# Mutational analysis of a minibinder against an Armillaria protein

The target was a ubiquitin-like domain-containing protein from Armillaria.

Target sequence: MGATQSKDYIIATDDTITVLVRRREVTRYQDLIATLLHHFPTINGQFIVVQTNEMDICAGRYADIPSDLWSDISHKIHNIKVISRLPQKMTIYVKTLTGEKVPVMVLHSGTVSDVAEMVYDCKGIPVLGQYFKYEGKWLLSDRKPSSYNIREGAILHHVEWAVGTDGDPIPDDEPKRVPDRGRGGRYR

Starting binder sequence: MTRLERLIRRILRYGKDPYRNFGRIQRLVHEAAREARSAREVAEVYRVGNEYERRFKDRLNREEQ

This is the structural model for those sequences.
Amino acid sequence: MGATQSKDYIIATDDTITVLVRRREVTRYQDLIATLLHHFPTINGQFIVVQTNEMDICAGRYADIPSDLWSDISHKIHNIKVISRLPQKMTIYVKTLTGEKVPVMVLHSGTVSDVAEMVYDCKGIPVLGQYFKYEGKWLLSDRKPSSYNIREGAILHHVEWAVGTDGDPIPDDEPKRVPDRGRGGRYR
Amino acid sequence: MTRLERLIRRILRYGKDPYRNFGRIQRLVHEAAREARSAREVAEVYRVGNEYERRFKDRLNREEQ
């Protein structure tokens, strides 16, 4: 009786609600998430985290279940905790060549290009042509600030260059172009 | 040939010397991303652009040590 119900169901809980979920309906992580969002409408699906404390290695503490681990361990899991983990933010400073420090609030999960977007929003400097240096290193646009050990209060050195400072265009089949202005240099 | 395909060909041509052509590569990547019609095409364009940026900035960082 009770063992059969344990095999068929997973108990899912958040801060306020506890629901039964059919195990056979949530064997894939994507199906699990869709089912949880249906039952927990206050949970933000962009920031949903599923946790367990049932595995021996957890030692009673709640650990996040990565999406690629769910199908491997779901048969061992009888209880899950569902939370929204809002992204962490930090304030950094972008120091211009004039010496001005522009405060920029970036998501922990954000990139250096997100910093350039914030500078564009604040100062009107096109994202295309913005370059950043921290502790002697030029930063890659698609990397997280944390990968450079950039933390709360860090000062990034900002340089703006006109597009095309690398030399003339290849002259074979298109007319020379002037740099684009505005937000047109944004990367994703 | 589509406009996106022409832009990608130009990016690859300038990419033969990314150290000389980095600013032009960045401009073309931006234009190509605007021409892309799917998230997959946008991601592919940026993957190419990020590789050339990496080559360029890795060299700058070595030379300034």

All structures and binding outcomes described here were computed, not measured.

## 1. K57F

The K57F candidate was set against the starting design, and its predicted binding was far superior. On helix 3 of the binder, Lys57 had lain against target Tyr131, Trp138, Leu139 and Leu140, with a hydrogen bond to the Leu139 backbone. In a shifted pose, Phe57 contacted target Tyr131, Trp138, Leu140 and, newly, Trp161. A nonpolar ring probably suited this aromatic patch better than a charged amine, enough to outweigh losing that hydrogen bond and another between binder Asn50 and target Asp142. K57F was carried forward.

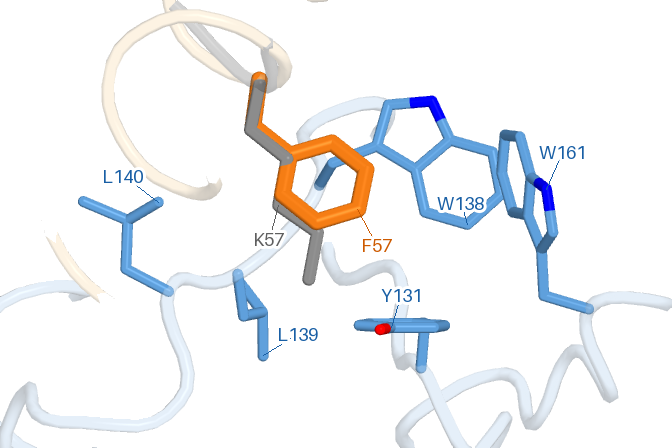
K57F near target Tyr131, Trp138 and Trp161, with the old binder overlaid on the new pose (old side chain gray, new orange, target residues blue). The close-ups each come from a single predicted structure, whose polar contacts are dashed; the discussion ignores those that don't recur across predictions.

## 2. Y14R, Q26N, F57L

Together, Y14R, Q26N and F57L made the design bind far worse in the prediction. The candidate could not be placed reliably on the target, so its contacts were unknown. Binder Tyr14 had hydrogen-bonded to target Asp168, and binder Gln26 had only grazed the target. Removing the binder's Phe57 ring from the aromatic patch was a plausible cause, though not an isolated one. The mutations were discarded.

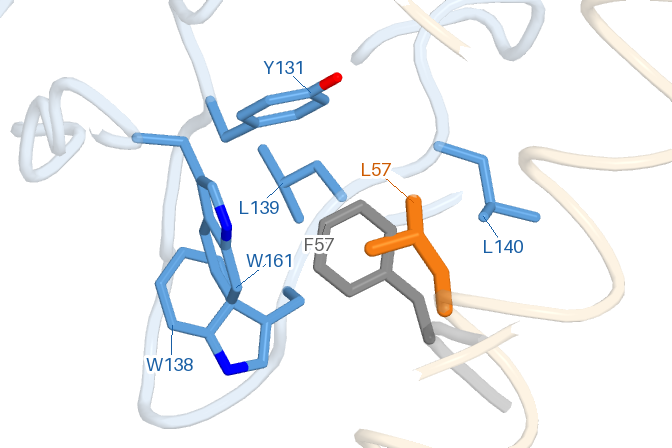
F57L overlaid on the earlier pose, near target Tyr131, Trp138 and Trp161.

## 3. R20H, E53Q, L60Y

The model estimated that R20H, E53Q and L60Y greatly diminished binding, and it gave no dependable complex. Binder Arg20 had lacked a stable partner, whereas Glu53 had hydrogen-bonded to the backbone and side chain of target Ser141, and binder Leu60 had touched target Trp138 and Trp161. A neutral amide may have accepted those bonds less well, or tyrosine may have crowded the tryptophans. None was kept.

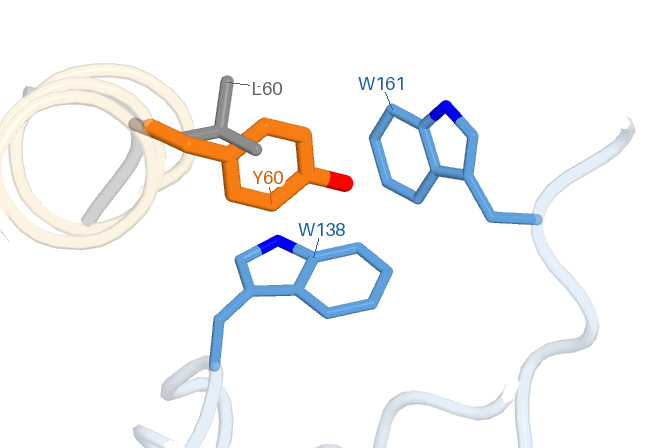
L60Y overlaid on the earlier pose, near target Trp138 and Trp161.

## 4. R24I, E53K, F57L

Introducing R24I, E53K and F57L gave looser predicted binding. The binder shifted, and its position 24 exchanged a hydrogen bond to the target Gly167 backbone for nonpolar contact with Ile170 and Pro171. Binder Lys53 bonded to the backbone of target Val127 and Gln130 instead of Ser141, and binder Leu57 did not reach target Trp161. Gains elsewhere apparently failed to offset these and other losses, including binder Arg54 against target Leu140. The candidate was dropped.

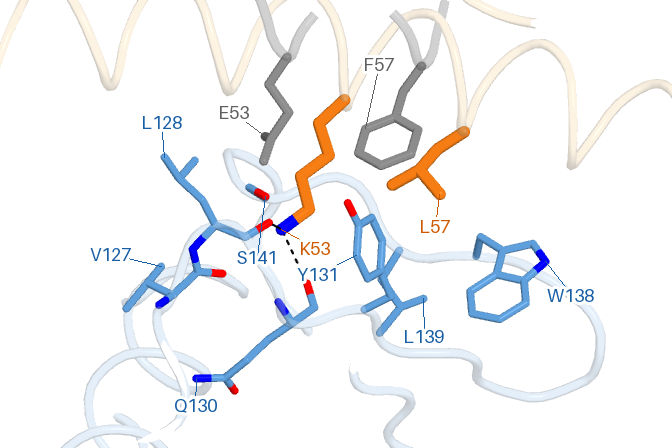
E53K and F57L with target Val127, Gln130, Tyr131, Trp138 and Ser141.

## 5. R10K, E53D, R54Y

The binder with R10K, E53D and R54Y was a far weaker predicted hit than the best design so far. Its placement was uncertain. Binder Arg10 had only brushed target Asp168, but binder Glu53 and Arg54 had both rested on target Leu140. Aspartate preserves the charge of glutamate with less reach, so it may have missed target Ser141. The set was not retained.

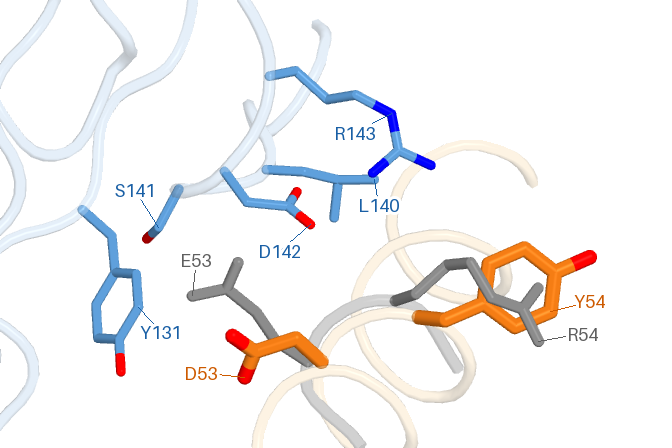
E53D and R54Y overlaid on the earlier pose, near target Leu140, Ser141 and Asp142.

## 6. R20K, N21Y, N61L

Compared with the best design so far, the R20K, N21Y and N61L candidate was far inferior in computed binding. No trustworthy arrangement emerged. Of the replaced binder residues, only Asn61 had made steady contacts, lying against target Lys137 and Trp138 and hydrogen-bonding to the Trp138 backbone. A leucine side chain cannot form that bond, which may have contributed. The mutations were set aside.

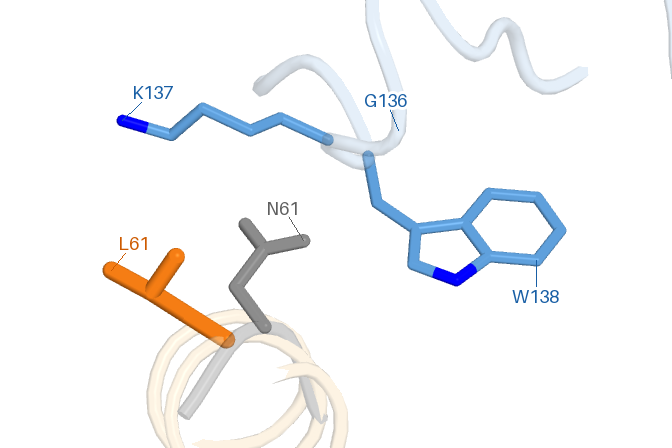
N61L overlaid on the earlier pose, near target Gly136, Lys137 and Trp138.

## 7. R27Y, H30Y, E31L

R27Y, H30Y and E31L made the design bind better in the model. All lay on binder helix 2, and the pose shifted. Binder Tyr27 settled against target Pro171, whereas arginine had only skimmed the surface. Binder Tyr30 kept the histidine's contact with target Leu128 and added Pro179, while binder Leu31 just reached target Glu174. Aromatic rings stack well on proline, a possible reason for the gain, although no mutation was tested alone. All three were carried forward.

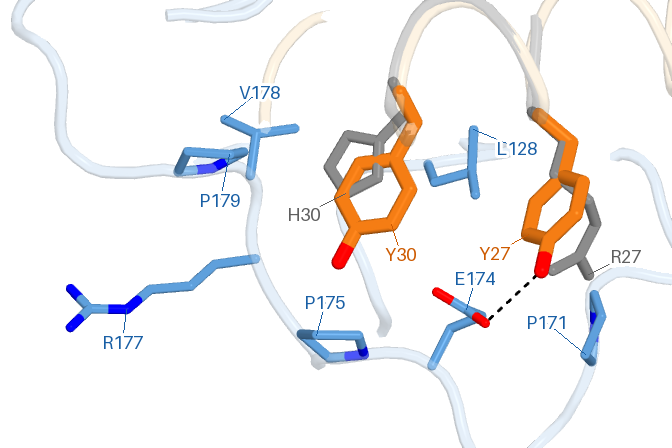
R27Y and H30Y near target Leu128, Pro171 and Pro179, with the old binder overlaid on the new pose.

## 8. Y30K, L60V, N61W

Y30K, L60V and N61W were estimated to diminish binding sharply. The model did not settle on a complex. Binder Tyr30 had covered target Leu128 and Pro179, and binder Leu60 and Asn61 had both met target Trp138. Losing the ring, shortening the leucine or replacing the hydrogen-bonding amide could each have been costly. The candidate was rejected.

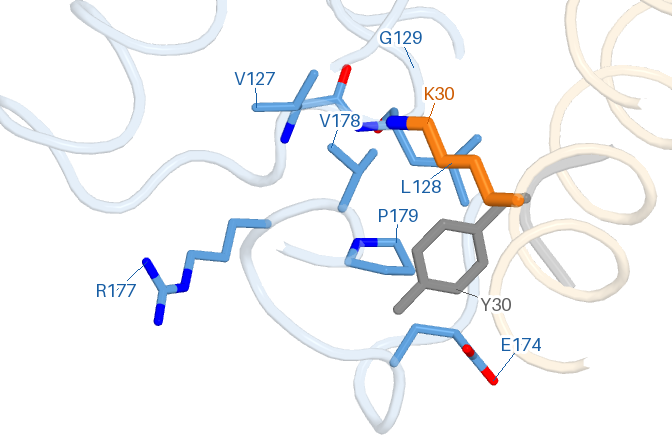
Y30K overlaid on the earlier pose, near target Leu128 and Pro179.

## 9. Y30V, G49Q, F57D

With Y30V, G49Q and F57D introduced, modelled binding became much looser. No reliable binding geometry was found. Aspartate at binder position 57 would put a charge among target Tyr131, Trp138 and Leu140, where shedding its water was probably unfavorable. The binder also lost its Tyr30 ring and gained bulk at position 49, previously near target Arg186. None was adopted.

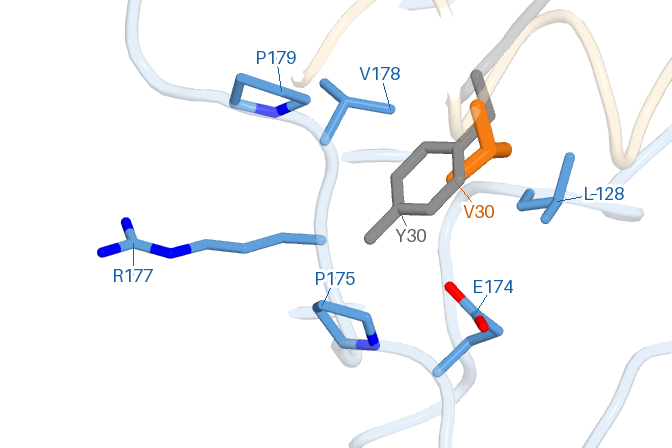
Y30V overlaid on the earlier pose, near target Leu128 and Pro179.

## 10. E5Q, Q26E, Y46E

The binder with E5Q, Q26E and Y46E was predicted to be a hit comparable to the best design so far. Binder Gln26 had hydrogen-bonded to target Arg186 and Tyr187; its replacement formed a salt bridge with Arg186 and hydrogen bonds to Tyr131 and Tyr187. Binder position 46 still touched target Tyr187 but lost Gly185 and Arg188, and binder position 5 remained unengaged. Gains and losses may have cancelled, and the mutations were not kept.

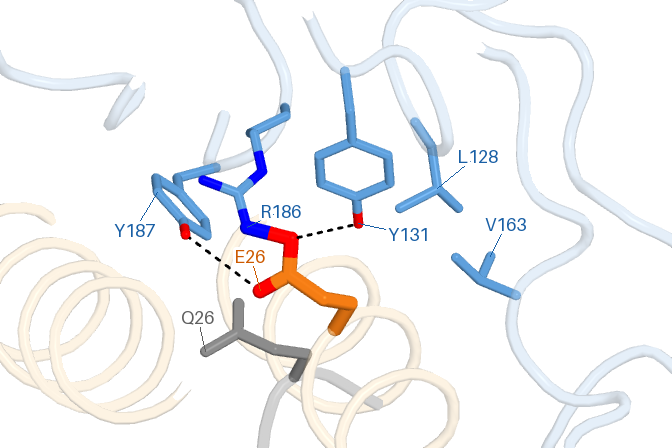
Q26E with target Tyr131, Arg186 and Tyr187.

## 11. Q26M, A33T, V42L

Set against the best design so far, the Q26M, A33T and V42L candidate showed superior predicted binding. The mutated residues' contacts did not explain this. Binder Met26 gave up the hydrogen bonds to target Arg186 and Tyr187 and only grazed Leu128 and Tyr131, while binder positions 33 and 42 had no lasting target partner before or after.

Elsewhere, binder Tyr19 came to rest on target Trp161 and hydrogen-bonded to it through its own backbone, and binder Phe57 reached target Leu139. The benefit may therefore have been indirect. All three mutations were carried forward.

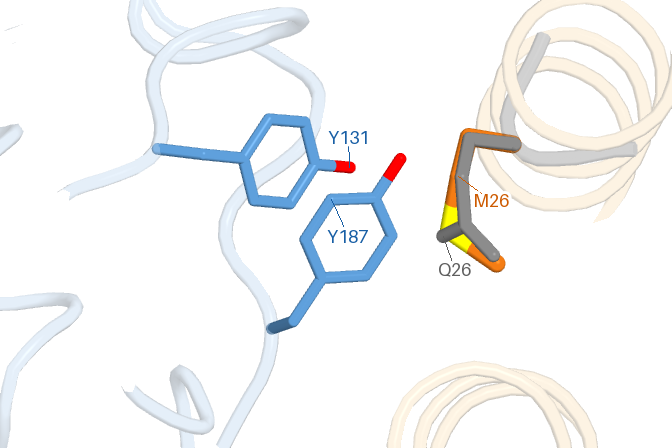
Q26M near target Tyr131 and Tyr187, with the old binder overlaid on the new pose.

## 12. L31K

L31K left the design binding about the same in the prediction. Binder Leu31 by now had no consistent target contact, whereas Lys31 formed a salt bridge with target Asp166. Binder Tyr27 also bonded to that aspartate, but binder Glu53 lost contact with target Leu140. Surface salt bridges compete with water, which may explain the lack of benefit. Leucine was retained.

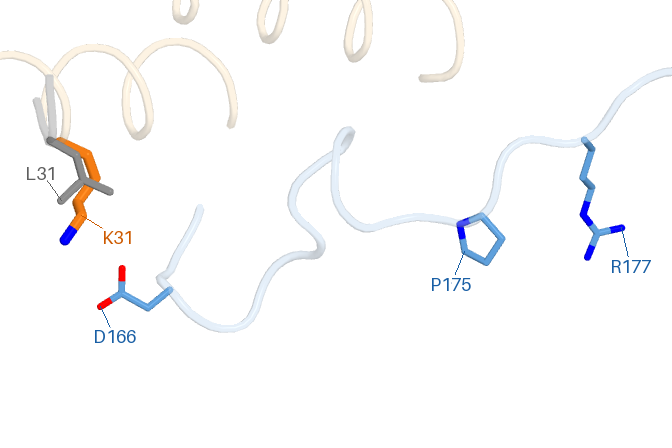
L31K with target Asp166, Pro175 and Arg177.

## 13. Y19R, Y30L, N61Q

The model estimated that Y19R, Y30L and N61Q strongly diminished binding. In a shifted pose, binder Arg19 lacked the tyrosine's hold on target Trp161, and binder Leu30 kept target Leu128 but lost Gly184 and Gly185. Binder Gln61 bonded to the backbone of target Gly136 and Trp138 without the asparagine's close fit. Binder Phe57 also left target Leu139 and Trp161, suggesting poorer seating on the aromatic patch. The candidate was discarded.

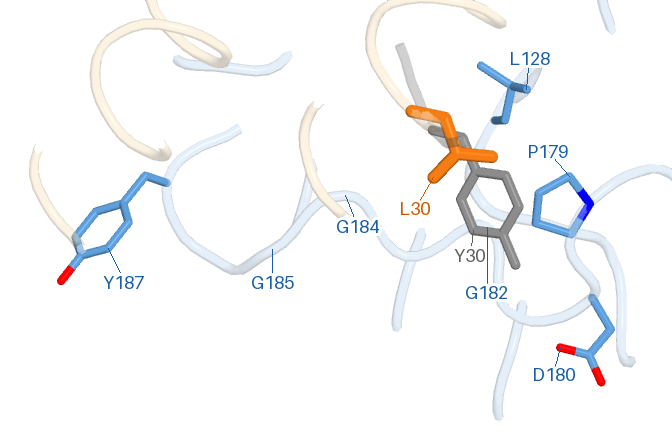
Y30L with target Leu128, Gly184 and Gly185.

## 14. F22Y, L31Y, F57W

Introducing F22Y, L31Y and F57W gave far looser computed binding. The binder's position was left unresolved. Its Phe22 and Phe57 had shared target Tyr131 and Trp161, while its Leu31 had been unengaged. An added hydroxyl or a larger ring may have exceeded the available space, suggesting that aromatic character alone was insufficient. The set was dropped.

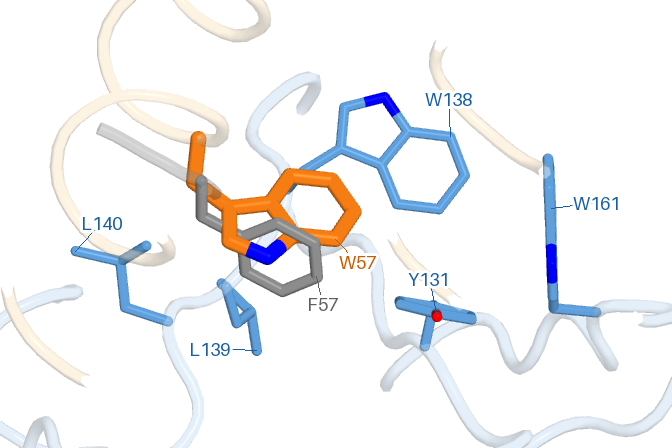
F57W with target Tyr131, Trp138, Leu140 and Trp161.

## 15. Y19R, L31Q, F57L

The binder with Y19R, L31Q and F57L was a much weaker modelled hit than the best design so far. The pose moved, and binder positions 19 and 57 both lost target Trp161, with the latter also losing Leu139. Binder Gln31 found no steady partner. Binder Leu60 reached target Trp161, but apparently could not make up for the missing rings. None was carried forward.

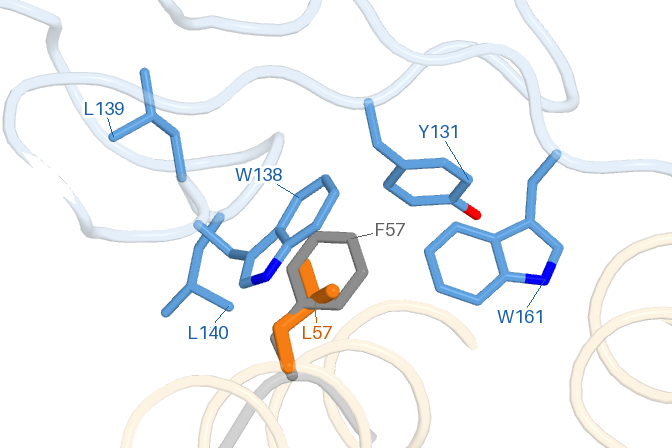
F57L with target Tyr131, Trp138, Leu139 and Trp161.

## 16. V29L

The V29L candidate was compared with the best design so far, and its predicted binding was inferior. Neither residue at this helix 2 position of the binder engaged the target steadily, so contacts did not explain the result. The larger side chain may have disturbed the fit between the binder's own helices. Valine was retained.

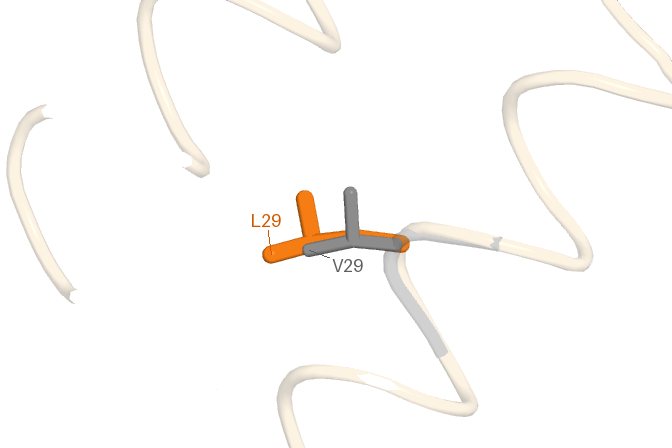
V29L with the old binder overlaid on the new pose and no target residue near enough to draw.

## 17. R3Y, Y19L, N61D

R3Y, Y19L and N61D were predicted to make the design bind far worse. Binder Tyr3 only brushed target Glu174, and binder Leu19 did not hold target Trp161. Binder Asp61 kept the hydrogen bond to the target Trp138 backbone but no longer nestled against Lys137 and Trp138. As the pose shifted, binder Tyr27, Glu53 and Phe57 lost target Leu128, Leu140 and Leu139, respectively. These losses probably acted together, and the candidate was rejected.

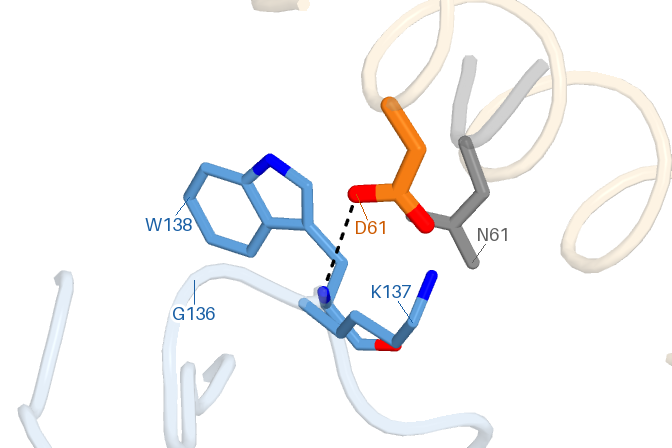
N61D with target Gly136, Lys137 and Trp138.

## Final design and interface preferences

Candidate 11 was the best overall, with far better predicted binding than the starting design and a confidently modelled interface. It carried Q26M, R27Y, H30Y, E31L, A33T, V42L and K57F.

Final binder sequence: MTRLERLIRRILRYGKDPYRNFGRIMYLVYLATREARSARELAEVYRVGNEYERRFFDRLNREEQ

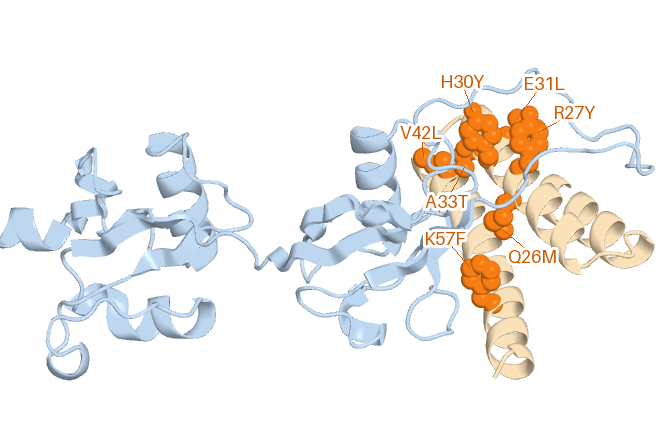
The final complex, with the target pale blue, the binder pale orange and side chains that differ from the start as orange spheres.

The predictions most clearly favored phenylalanine at binder position 57, against target Tyr131, Trp138, Leu139, Leu140 and Trp161. This was the only gain traced to a single mutation. Lysine did much worse there, and candidates containing leucine, aspartate or tryptophan all lost ground. Binder Tyr19, Phe22, Phe56 and Leu60 extended the aromatic and nonpolar cover of this patch.

At its edges, the predictions favored precisely fitting polar groups: binder Glu53 bonding to target Ser141, and binder Asn61 to the target Trp138 backbone. On helix 2 they favored binder Tyr27 and Tyr30, which finally lay against target Leu128 and the loops around Gly164 and Gly184 rather than the prolines. Every candidate replacing binder Tyr19, Tyr30, Glu53 or Asn61 fared worse, although always alongside other mutations.

Binder Arg20, Arg24 and Glu64 formed salt bridges with target Asp166, Asp168 and Lys133, respectively, yet candidates adding bridges from binder position 26 or 31 brought no predicted gain. Overall, the predictions favored keeping well-fitted rings and the edge hydrogen bonds, while avoiding charge or a change of size at binder position 57 and the larger leucine at position 29.